User: The target is steroid Delta-isomerase from Gammaproteobacteria.

Target sequence: MGNARLALEASRLSGQYVEQGNKAAWLDLFADDACVQDPVGVSPLDPEGCGHTGKSAIANFWDTVIAAGDIDFTIVSSHPAGDECANVVKMVNTLAGGITMQLDMVVVYRANDLGKIVSLKAYWDFEAVQQQLS

Starting binder: SSELERKFEGIGGKVEEIREIKERVVKPDFEYTEKNREEIKESAKNSEDPAEVLLILLLIAGNIKDKERKKALEEVVRELKEELQQ

Structure prediction before any mutation:
């Protein structure tokens, strides 16, 4: 049995903790050497495009990006396979000043044998942000 | 350096206007005078990507603990968004 179902469960908890603002529980979902790419690639949130690796960097991503607003995180569908789960997600983030941002994305989670997330990749592009904010 | 400065050190790094605005706004002694507020908005509007600057300011505002400073930046962001959409 592959780790796909562990990734599925972790992905559901990740969404719940993001909506609840539960930083400690969210961080506990990750392996010590996990990498978060959100978005995947070079962006203002990840200028090197290398991801946020390790719990210290992942915690900083939570503090600067996730915790900055009030997130409604809806999993539209889940597709577990291998040691991963790919979710189709609709996210609405209500940010400072009541400004909202909506993202439609795919998020892929890979889990190890302990059920910890070792990789999180969120597929969205910054053009969606540009179209909504300017 | 302050907690806010450290948190945002690696964000926005290659876009010069973002870096310049970020470095001012993350400092605890930055004052939201009428002049400074207009300078932020004008710098953002004159940048190559005003939406990136706006997003970074939104994230910073969400991380400000001082209620008065948070509200001041929120007002700047709302004004900037309205001005960008004209």
């Amino acid at each position: 049995m592959g780790n796909a179902r562990l990734a599925l469960e972790a992905s559901r908890l990740s969404g719940q903790y993001v909506e609840q603002g539960n930083k400690a529980a969210w961080l506990d979902l990750f392996a010590d050497d996990a990498c978060v790419q959100d978005p995947v690639g070079v962006s203002p949130l990840d200028p090197e495009g290398c991801g946020h690796t390790g719990k210290s960097a992942i915690a900083n991503f939570w503090d600067t990006v996730i915790a900055a607003g009030d997130i409604d995180f809806t999993i539209v569908s889940s597709h577990p396979a291998g040691d991963e789960c790919a979710n189709v997600v609709k996210m609405v983030n209500t940010l400072a000043g009541g400004i909202t941002m909506q993202l439609d994305m795919v998020v892929v989670y890979r889990a190890n044998d302990l059920g910890k997330i070792v990789s999180l990749k969120a597929y969205w592009d910054f053009e969606a942000v540009q179209q909504q904010l300017s | 350096s302050s907690e806010l400065e450290r948190k945002f050190e690696g964000i926005g790094g290659k876009v010069e206007e973002i870096r310049e605005i970020k470095e001012r706004v993350v400092k605890p002694d930055f004052e939201y005078t009428e002049k400074n507020r207009e300078e932020i908005k004008e710098s953002a509007k004159n940048s190559e990507d005003p939406a990136e600057v706006l997003l970074i300011l939104l994230l910073i505002a969400g991380n400000i603990k001082d209620k008065e400073r948070k509200k001041a930046l929120e007002e700047v962001v709302r004004e900037l968004k309205e001005e960008l959409q004209q």

Model: All structures and binding effects discussed here are computed, not measured.

User: Binder Glu74 rests against target Ala96 and Gly97. Can you tell me whether Glu74Asp improves predicted affinity?

Model: No, predicted affinity drops. Aspartate only grazes those residues, probably because it is one carbon shorter, and binder Leu59 loses target Ala68.

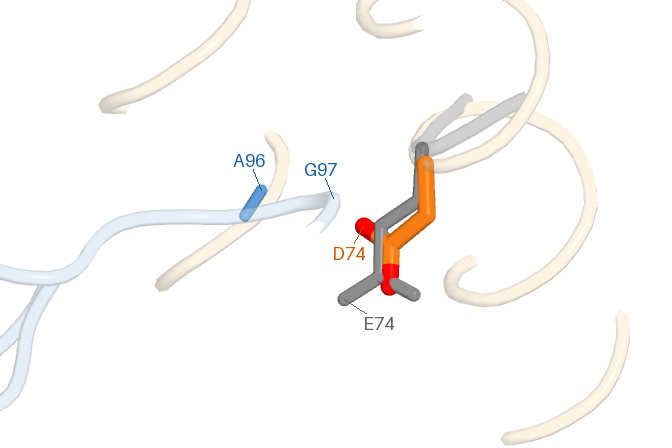
Glu74Asp, with the old side chain gray, the new one orange, and target Ala96 and Gly97 blue. Throughout, dashed lines are the polar contacts of just the one model drawn; the text goes by what most predictions agree on, which may be fewer bonds.

User: Binder Gly62 brushes target Ala67, Ala68 and Ala96. Would Gly62Arg be an upgrade?

Model: No, a large predicted downgrade. No reliable bound arrangement emerges, suggesting that arginine is too bulky for this spot.

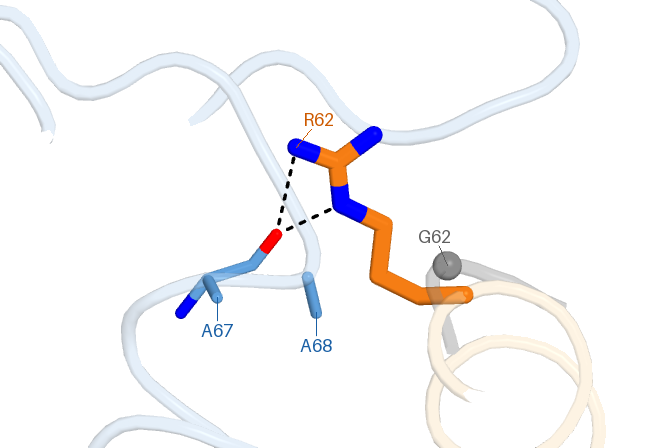
Gly62Arg beside target Ala67 and Ala68.

User: Binder Phe8 lies against target Thr64. With Phe8Leu as the only difference, would modelled binding remain the same?

Model: No, it is predicted to decrease sharply, and the binder's placement becomes uncertain. The ring may cover the threonine in a way leucine cannot.

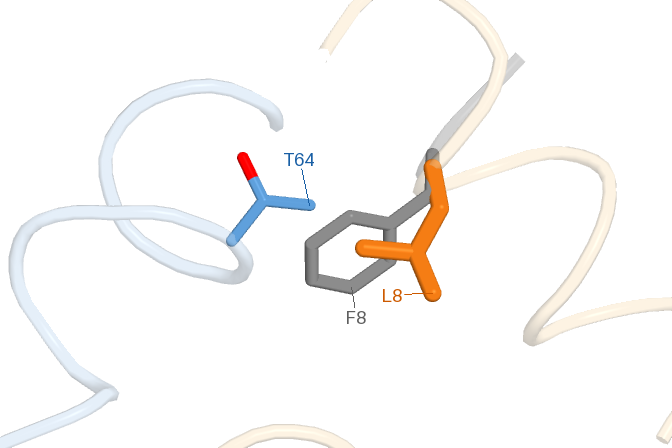
Phe8Leu beside target Thr64.

User: Binder Ile11, in a loop, also touches target Thr64. Does Ile11Leu strengthen predicted binding?

Model: No, predicted binding gets much weaker, with no dependable complex. The two residues are the same size, so isoleucine's branching near the backbone may matter.

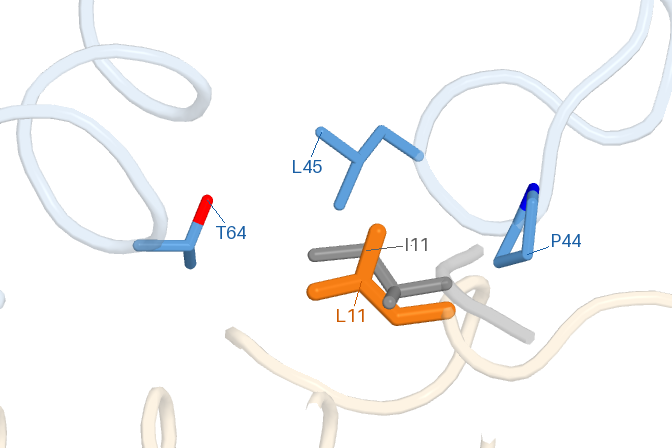
Ile11Leu with target Pro44, Leu45 and Thr64.

User: Binder Phe8 and Ile11 share target Thr64, while binder Glu52 meets target Pro44 and Phe126. Do Phe8Ser, Ile11Phe and Glu52Tyr together improve computed affinity?

Model: No, computed affinity drops steeply. The structure is too uncertain to interpret, and no single mutation can be blamed.

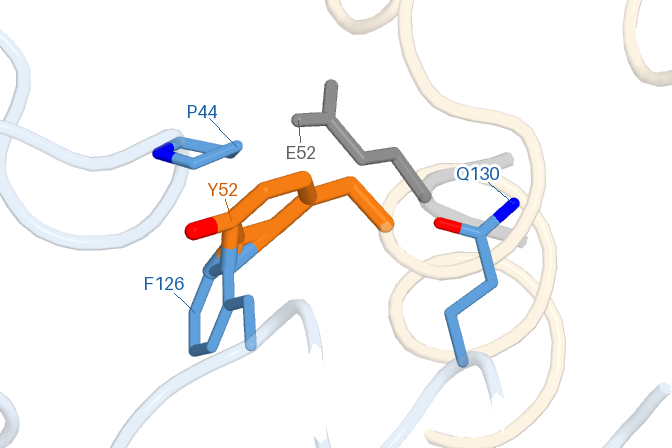
Glu52Tyr with target Pro44, Phe126 and Gln130.

User: Binder Ala51 touches target Gln130. Suppose someone swaps in Ala51Met. Is that an upgrade?

Model: No, the prediction is more of a wash. Methionine adds target Leu133, and binder Lys7 forms a salt bridge with target Asp63. Losses elsewhere, including binder Leu54 against target Leu133, may cancel those gains. Alanine stays.

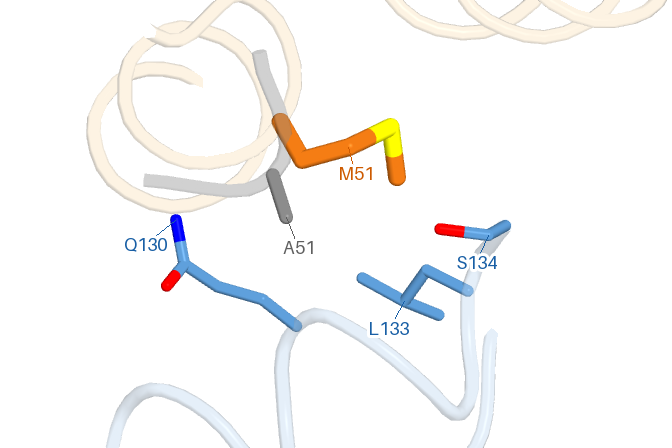
Ala51Met with target Gln130, Leu133 and Ser134.

User: Binder Leu58 contacts target Leu95, Ala96, Ile99 and Leu133. Binder Val77 grazes target Ile99, and binder Glu16 has no lasting contact. With Glu16Pro, Leu58Ala and Val77Ile, would modelled binding remain the same?

Model: No, it is predicted to increase, and this mutant becomes the baseline. Ala58 keeps target Leu95 and Ile99, Ile77 settles against target Gly97 and Ile99, and Pro16 stays off the interface. Binder Lys81 gains a hydrogen bond to the backbone of target Gly98. A smaller residue 58 may let the helices sit closer to the target's strands, though the mutations' effects cannot be separated.

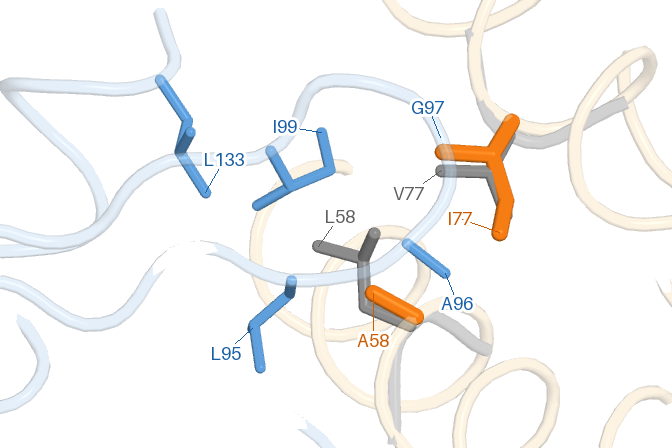
Leu58Ala and Val77Ile with target Leu95, Ala96, Gly97, Ile99 and Leu133.

User: Binder Leu54 touches target Ile99, Ala58 touches target Leu95 and Ile99, and Leu59 touches target Val65 and Leu95. Do Leu54Ile, Ala58Ser and Leu59Met strengthen predicted binding?

Model: No, predicted binding gets far weaker. Ile54 keeps its partner, Ser58 trades target Ile99 for a hydrogen bond to target Ala96's backbone, and Met59 trades target Leu95 for Leu45 and Ala68. Poorer hydrophobic packing on the strands may be responsible.

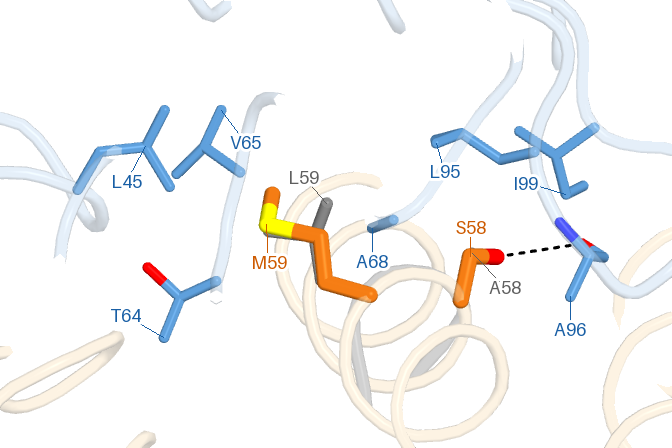
Leu59Met and Ala58Ser with target Leu45, Val65, Ala68, Leu95, Ala96 and Ile99.

User: Binder Arg78 rests on target Gly97. Can you tell me whether Arg78Glu improves computed affinity?

Model: No, computed affinity is steady, so arginine stays. Glutamate makes the same contact, suggesting that charge matters little here.

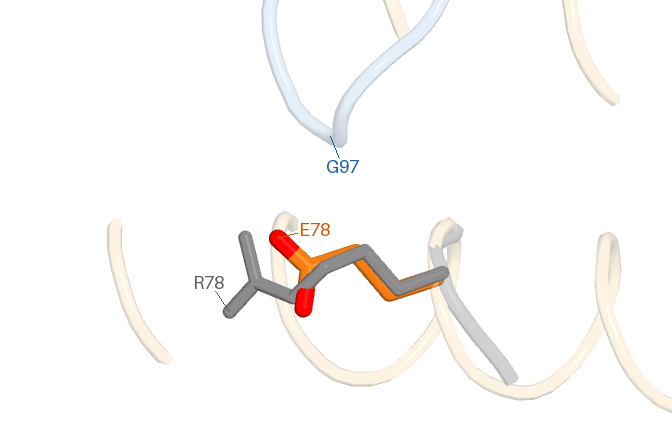
Arg78Glu beside target Gly97.

User: Binder Ile18, in the second helix, makes no consistent target contact. Would Ile18Ser be an upgrade?

Model: Yes, a predicted upgrade, and it joins the baseline. Serine also stays off the interface, so contacts do not explain the gain.

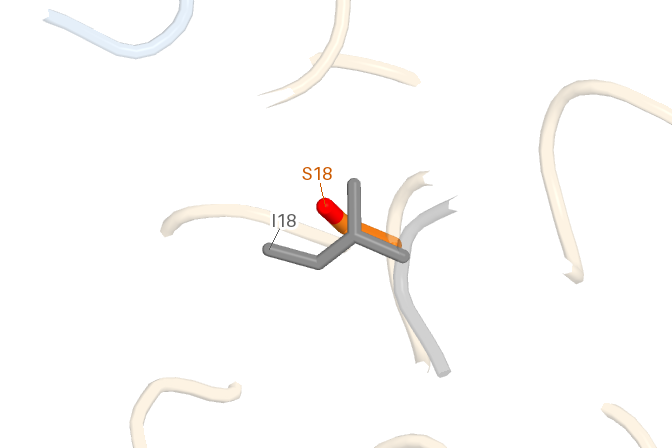
Ile18Ser, with no target residue near enough to show.

User: Binder Asn63 hydrogen-bonds to the backbone of target Asp63. If Asn63Gly were the only change from the baseline, would modelled binding hold?

Model: No, it is expected to decrease greatly. Glycine has no side chain to make that bond and may also loosen the helix.

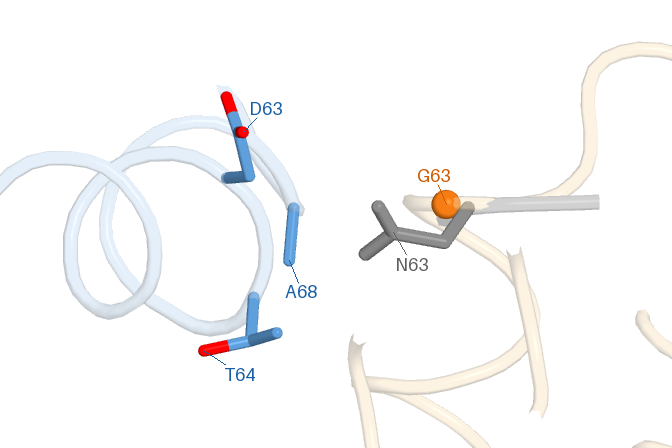
Binder Asn63Gly with target Asp63, Thr64 and Ala68.

User: Binder Ala58 sits against target Leu95 and Ile99. Does Ala58Met strengthen predicted binding?

Model: No, predicted binding gets much weaker, and the binder cannot be placed reliably. Methionine probably overfills the space.

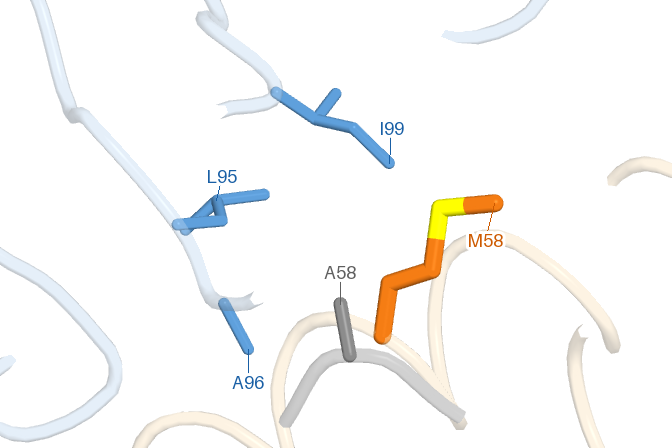
Ala58Met with target Leu95, Ala96 and Ile99.

User: At that same contact with target Leu95 and Ile99, does Ala58Val improve computed affinity?

Model: No, computed affinity drops sharply. Valine keeps both partners, but binder Leu54 loses target Ile99 and binder Asp49 stops packing against target Gln130. Even modest bulk seems to disturb the helix's fit.

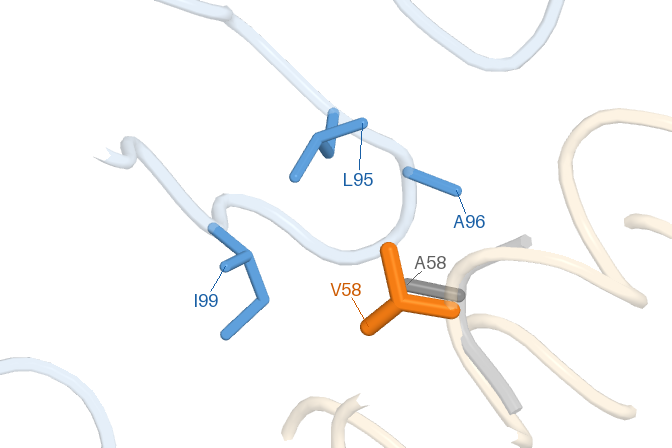
Ala58Val with target Leu95, Ala96 and Ile99.

User: Binder Leu59 contacts target Val65 and Leu95. Suppose someone swaps in Leu59Tyr. Is that an upgrade?

Model: No, a predicted downgrade. Tyrosine keeps both and adds target Leu45, so contacts alone do not explain it. Its large, polar-tipped ring may suit this hydrophobic patch less well.

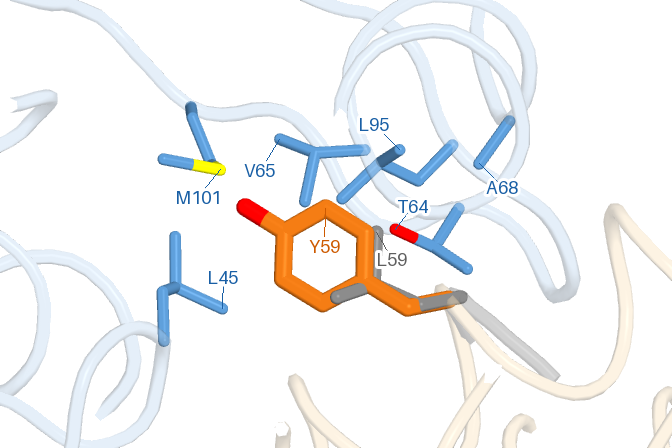
Leu59Tyr with target Leu45, Thr64, Val65, Ala68, Leu95 and Met101.

User: Binder Phe8 still covers target Thr64. With Phe8Val alone, would modelled binding remain the same?

Model: No, it is predicted to decrease. Valine hardly reaches the threonine, and binder Lys7's backbone hydrogen bond shifts from target Asn60 to Thr64. As with leucine, a smaller aliphatic group seems a poor substitute for the ring.

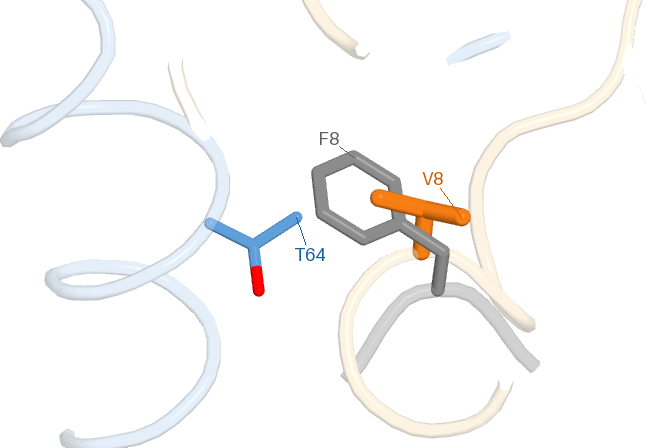
Phe8Val beside target Thr64.

User: Binder Leu55 touches target Phe126, Ala58 touches target Leu95 and Ile99, and Arg78 touches target Gly97. Do Leu55Ile, Ala58Leu and Arg78Phe strengthen predicted binding?

Model: No, predicted binding gets far weaker, leaving no trustworthy complex. Crowding at 58 would fit the methionine and valine results, but the other mutations may contribute.

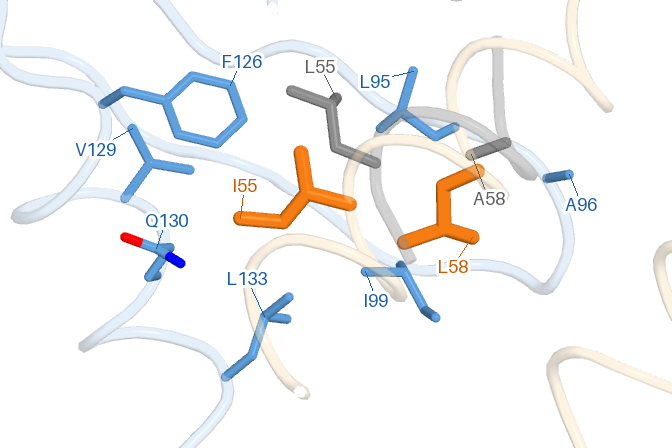
Leu55Ile and Ala58Leu with target Leu95, Ile99, Phe126 and Leu133.

User: Binder Glu52 lies against target Pro44 and Phe126. Can you tell me whether Glu52Asp improves computed affinity?

Model: No, computed affinity drops steeply. Aspartate hydrogen-bonds to target Gln130 but loses both original partners. Glutamate's extra carbon probably supplies packing that the new bond cannot replace.

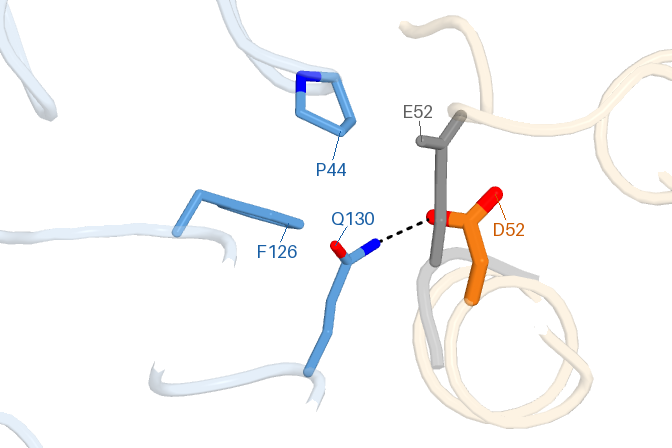
Glu52Asp with target Pro44, Phe126 and Gln130.

User: Binder Lys14, in a loop, has no stable target contact. Would Lys14Val be an upgrade?

Model: Yes, a predicted upgrade, carried into the baseline. Valine nestles against target Ser43, Pro44 and Pro47, and binder Lys81 gains target Ile99. A compact nonpolar side chain likely suits the proline rings.

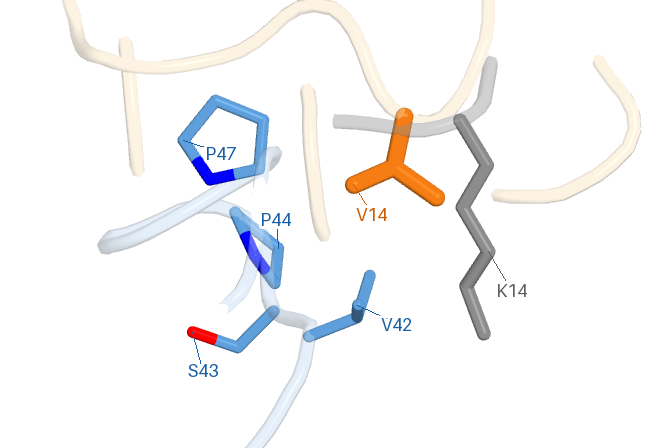
Lys14Val with target Val42, Ser43, Pro44 and Pro47.

User: Binder Ala61 just brushes target Ala96. With Ala61Met as the only difference, would modelled binding remain the same?

Model: No, it is expected to decrease. Methionine presses on that alanine, but binder Glu74 loses it and binder Val14 loses target Pro47. The backbone hydrogen bond with target Pro44 moves from binder Gly12 to Gly13, suggesting that the added bulk shifts the binder.

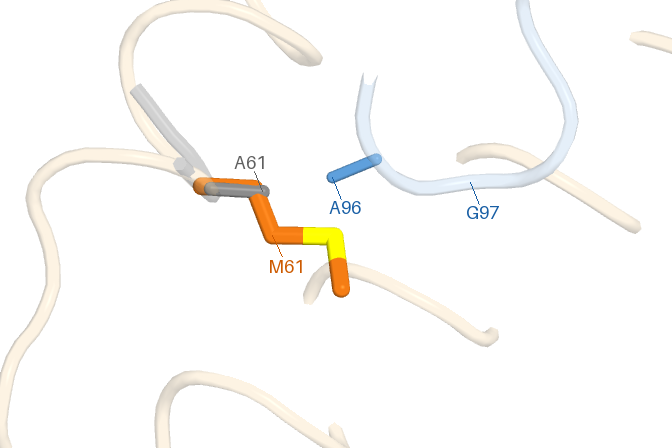
Ala61Met beside target Ala96 and Gly97.

User: Which design comes out best overall?

Model: The one carrying Lys14Val, Glu16Pro, Ile18Ser, Leu58Ala and Val77Ile. It is predicted to bind far better than the starting binder, with a confidently modelled interface.

Its sequence: SSELERKFEGIGGVVPESREIKERVVKPDFEYTEKNREEIKESAKNSEDPAEVLLILALIAGNIKDKERKKALEEVIRELKEELQQ

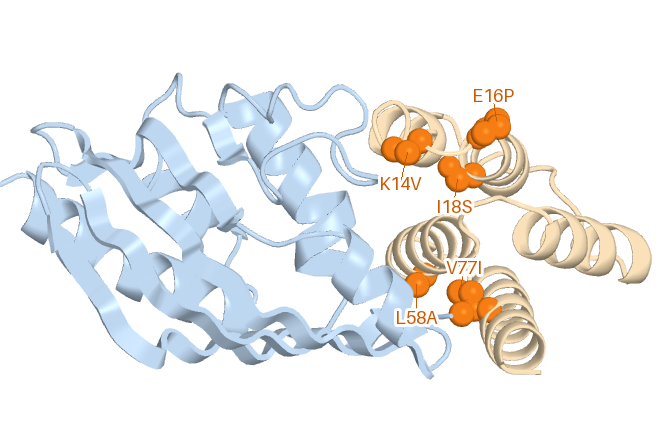
The final complex, with the target pale blue, the binder pale orange and the changed side chains as orange spheres.

User: What does this target want from a binder?

Model: The predictions favor a close hydrophobic fit over target Leu95 and Ile99, made by a small alanine at binder position 58 along with Leu54, Leu59 and Ile77. Target Thr64 is best served by binder Phe8's ring and Ile11's branched side chain, and the backbone of target Asp63 by a hydrogen bond from binder Asn63. Around target Pro44, they favor a compact nonpolar residue at binder position 14 and the full length of binder Glu52, which joins Leu55 against target Phe126.

They disfavor extra bulk at binder positions 58, 61 and 62, tyrosine at 59, and shorter side chains at 8, 52, 63 and 74. Methionine at 51 and glutamate at 78 are tolerated without predicted benefit. Added contacts appear most useful when they leave the existing fit intact.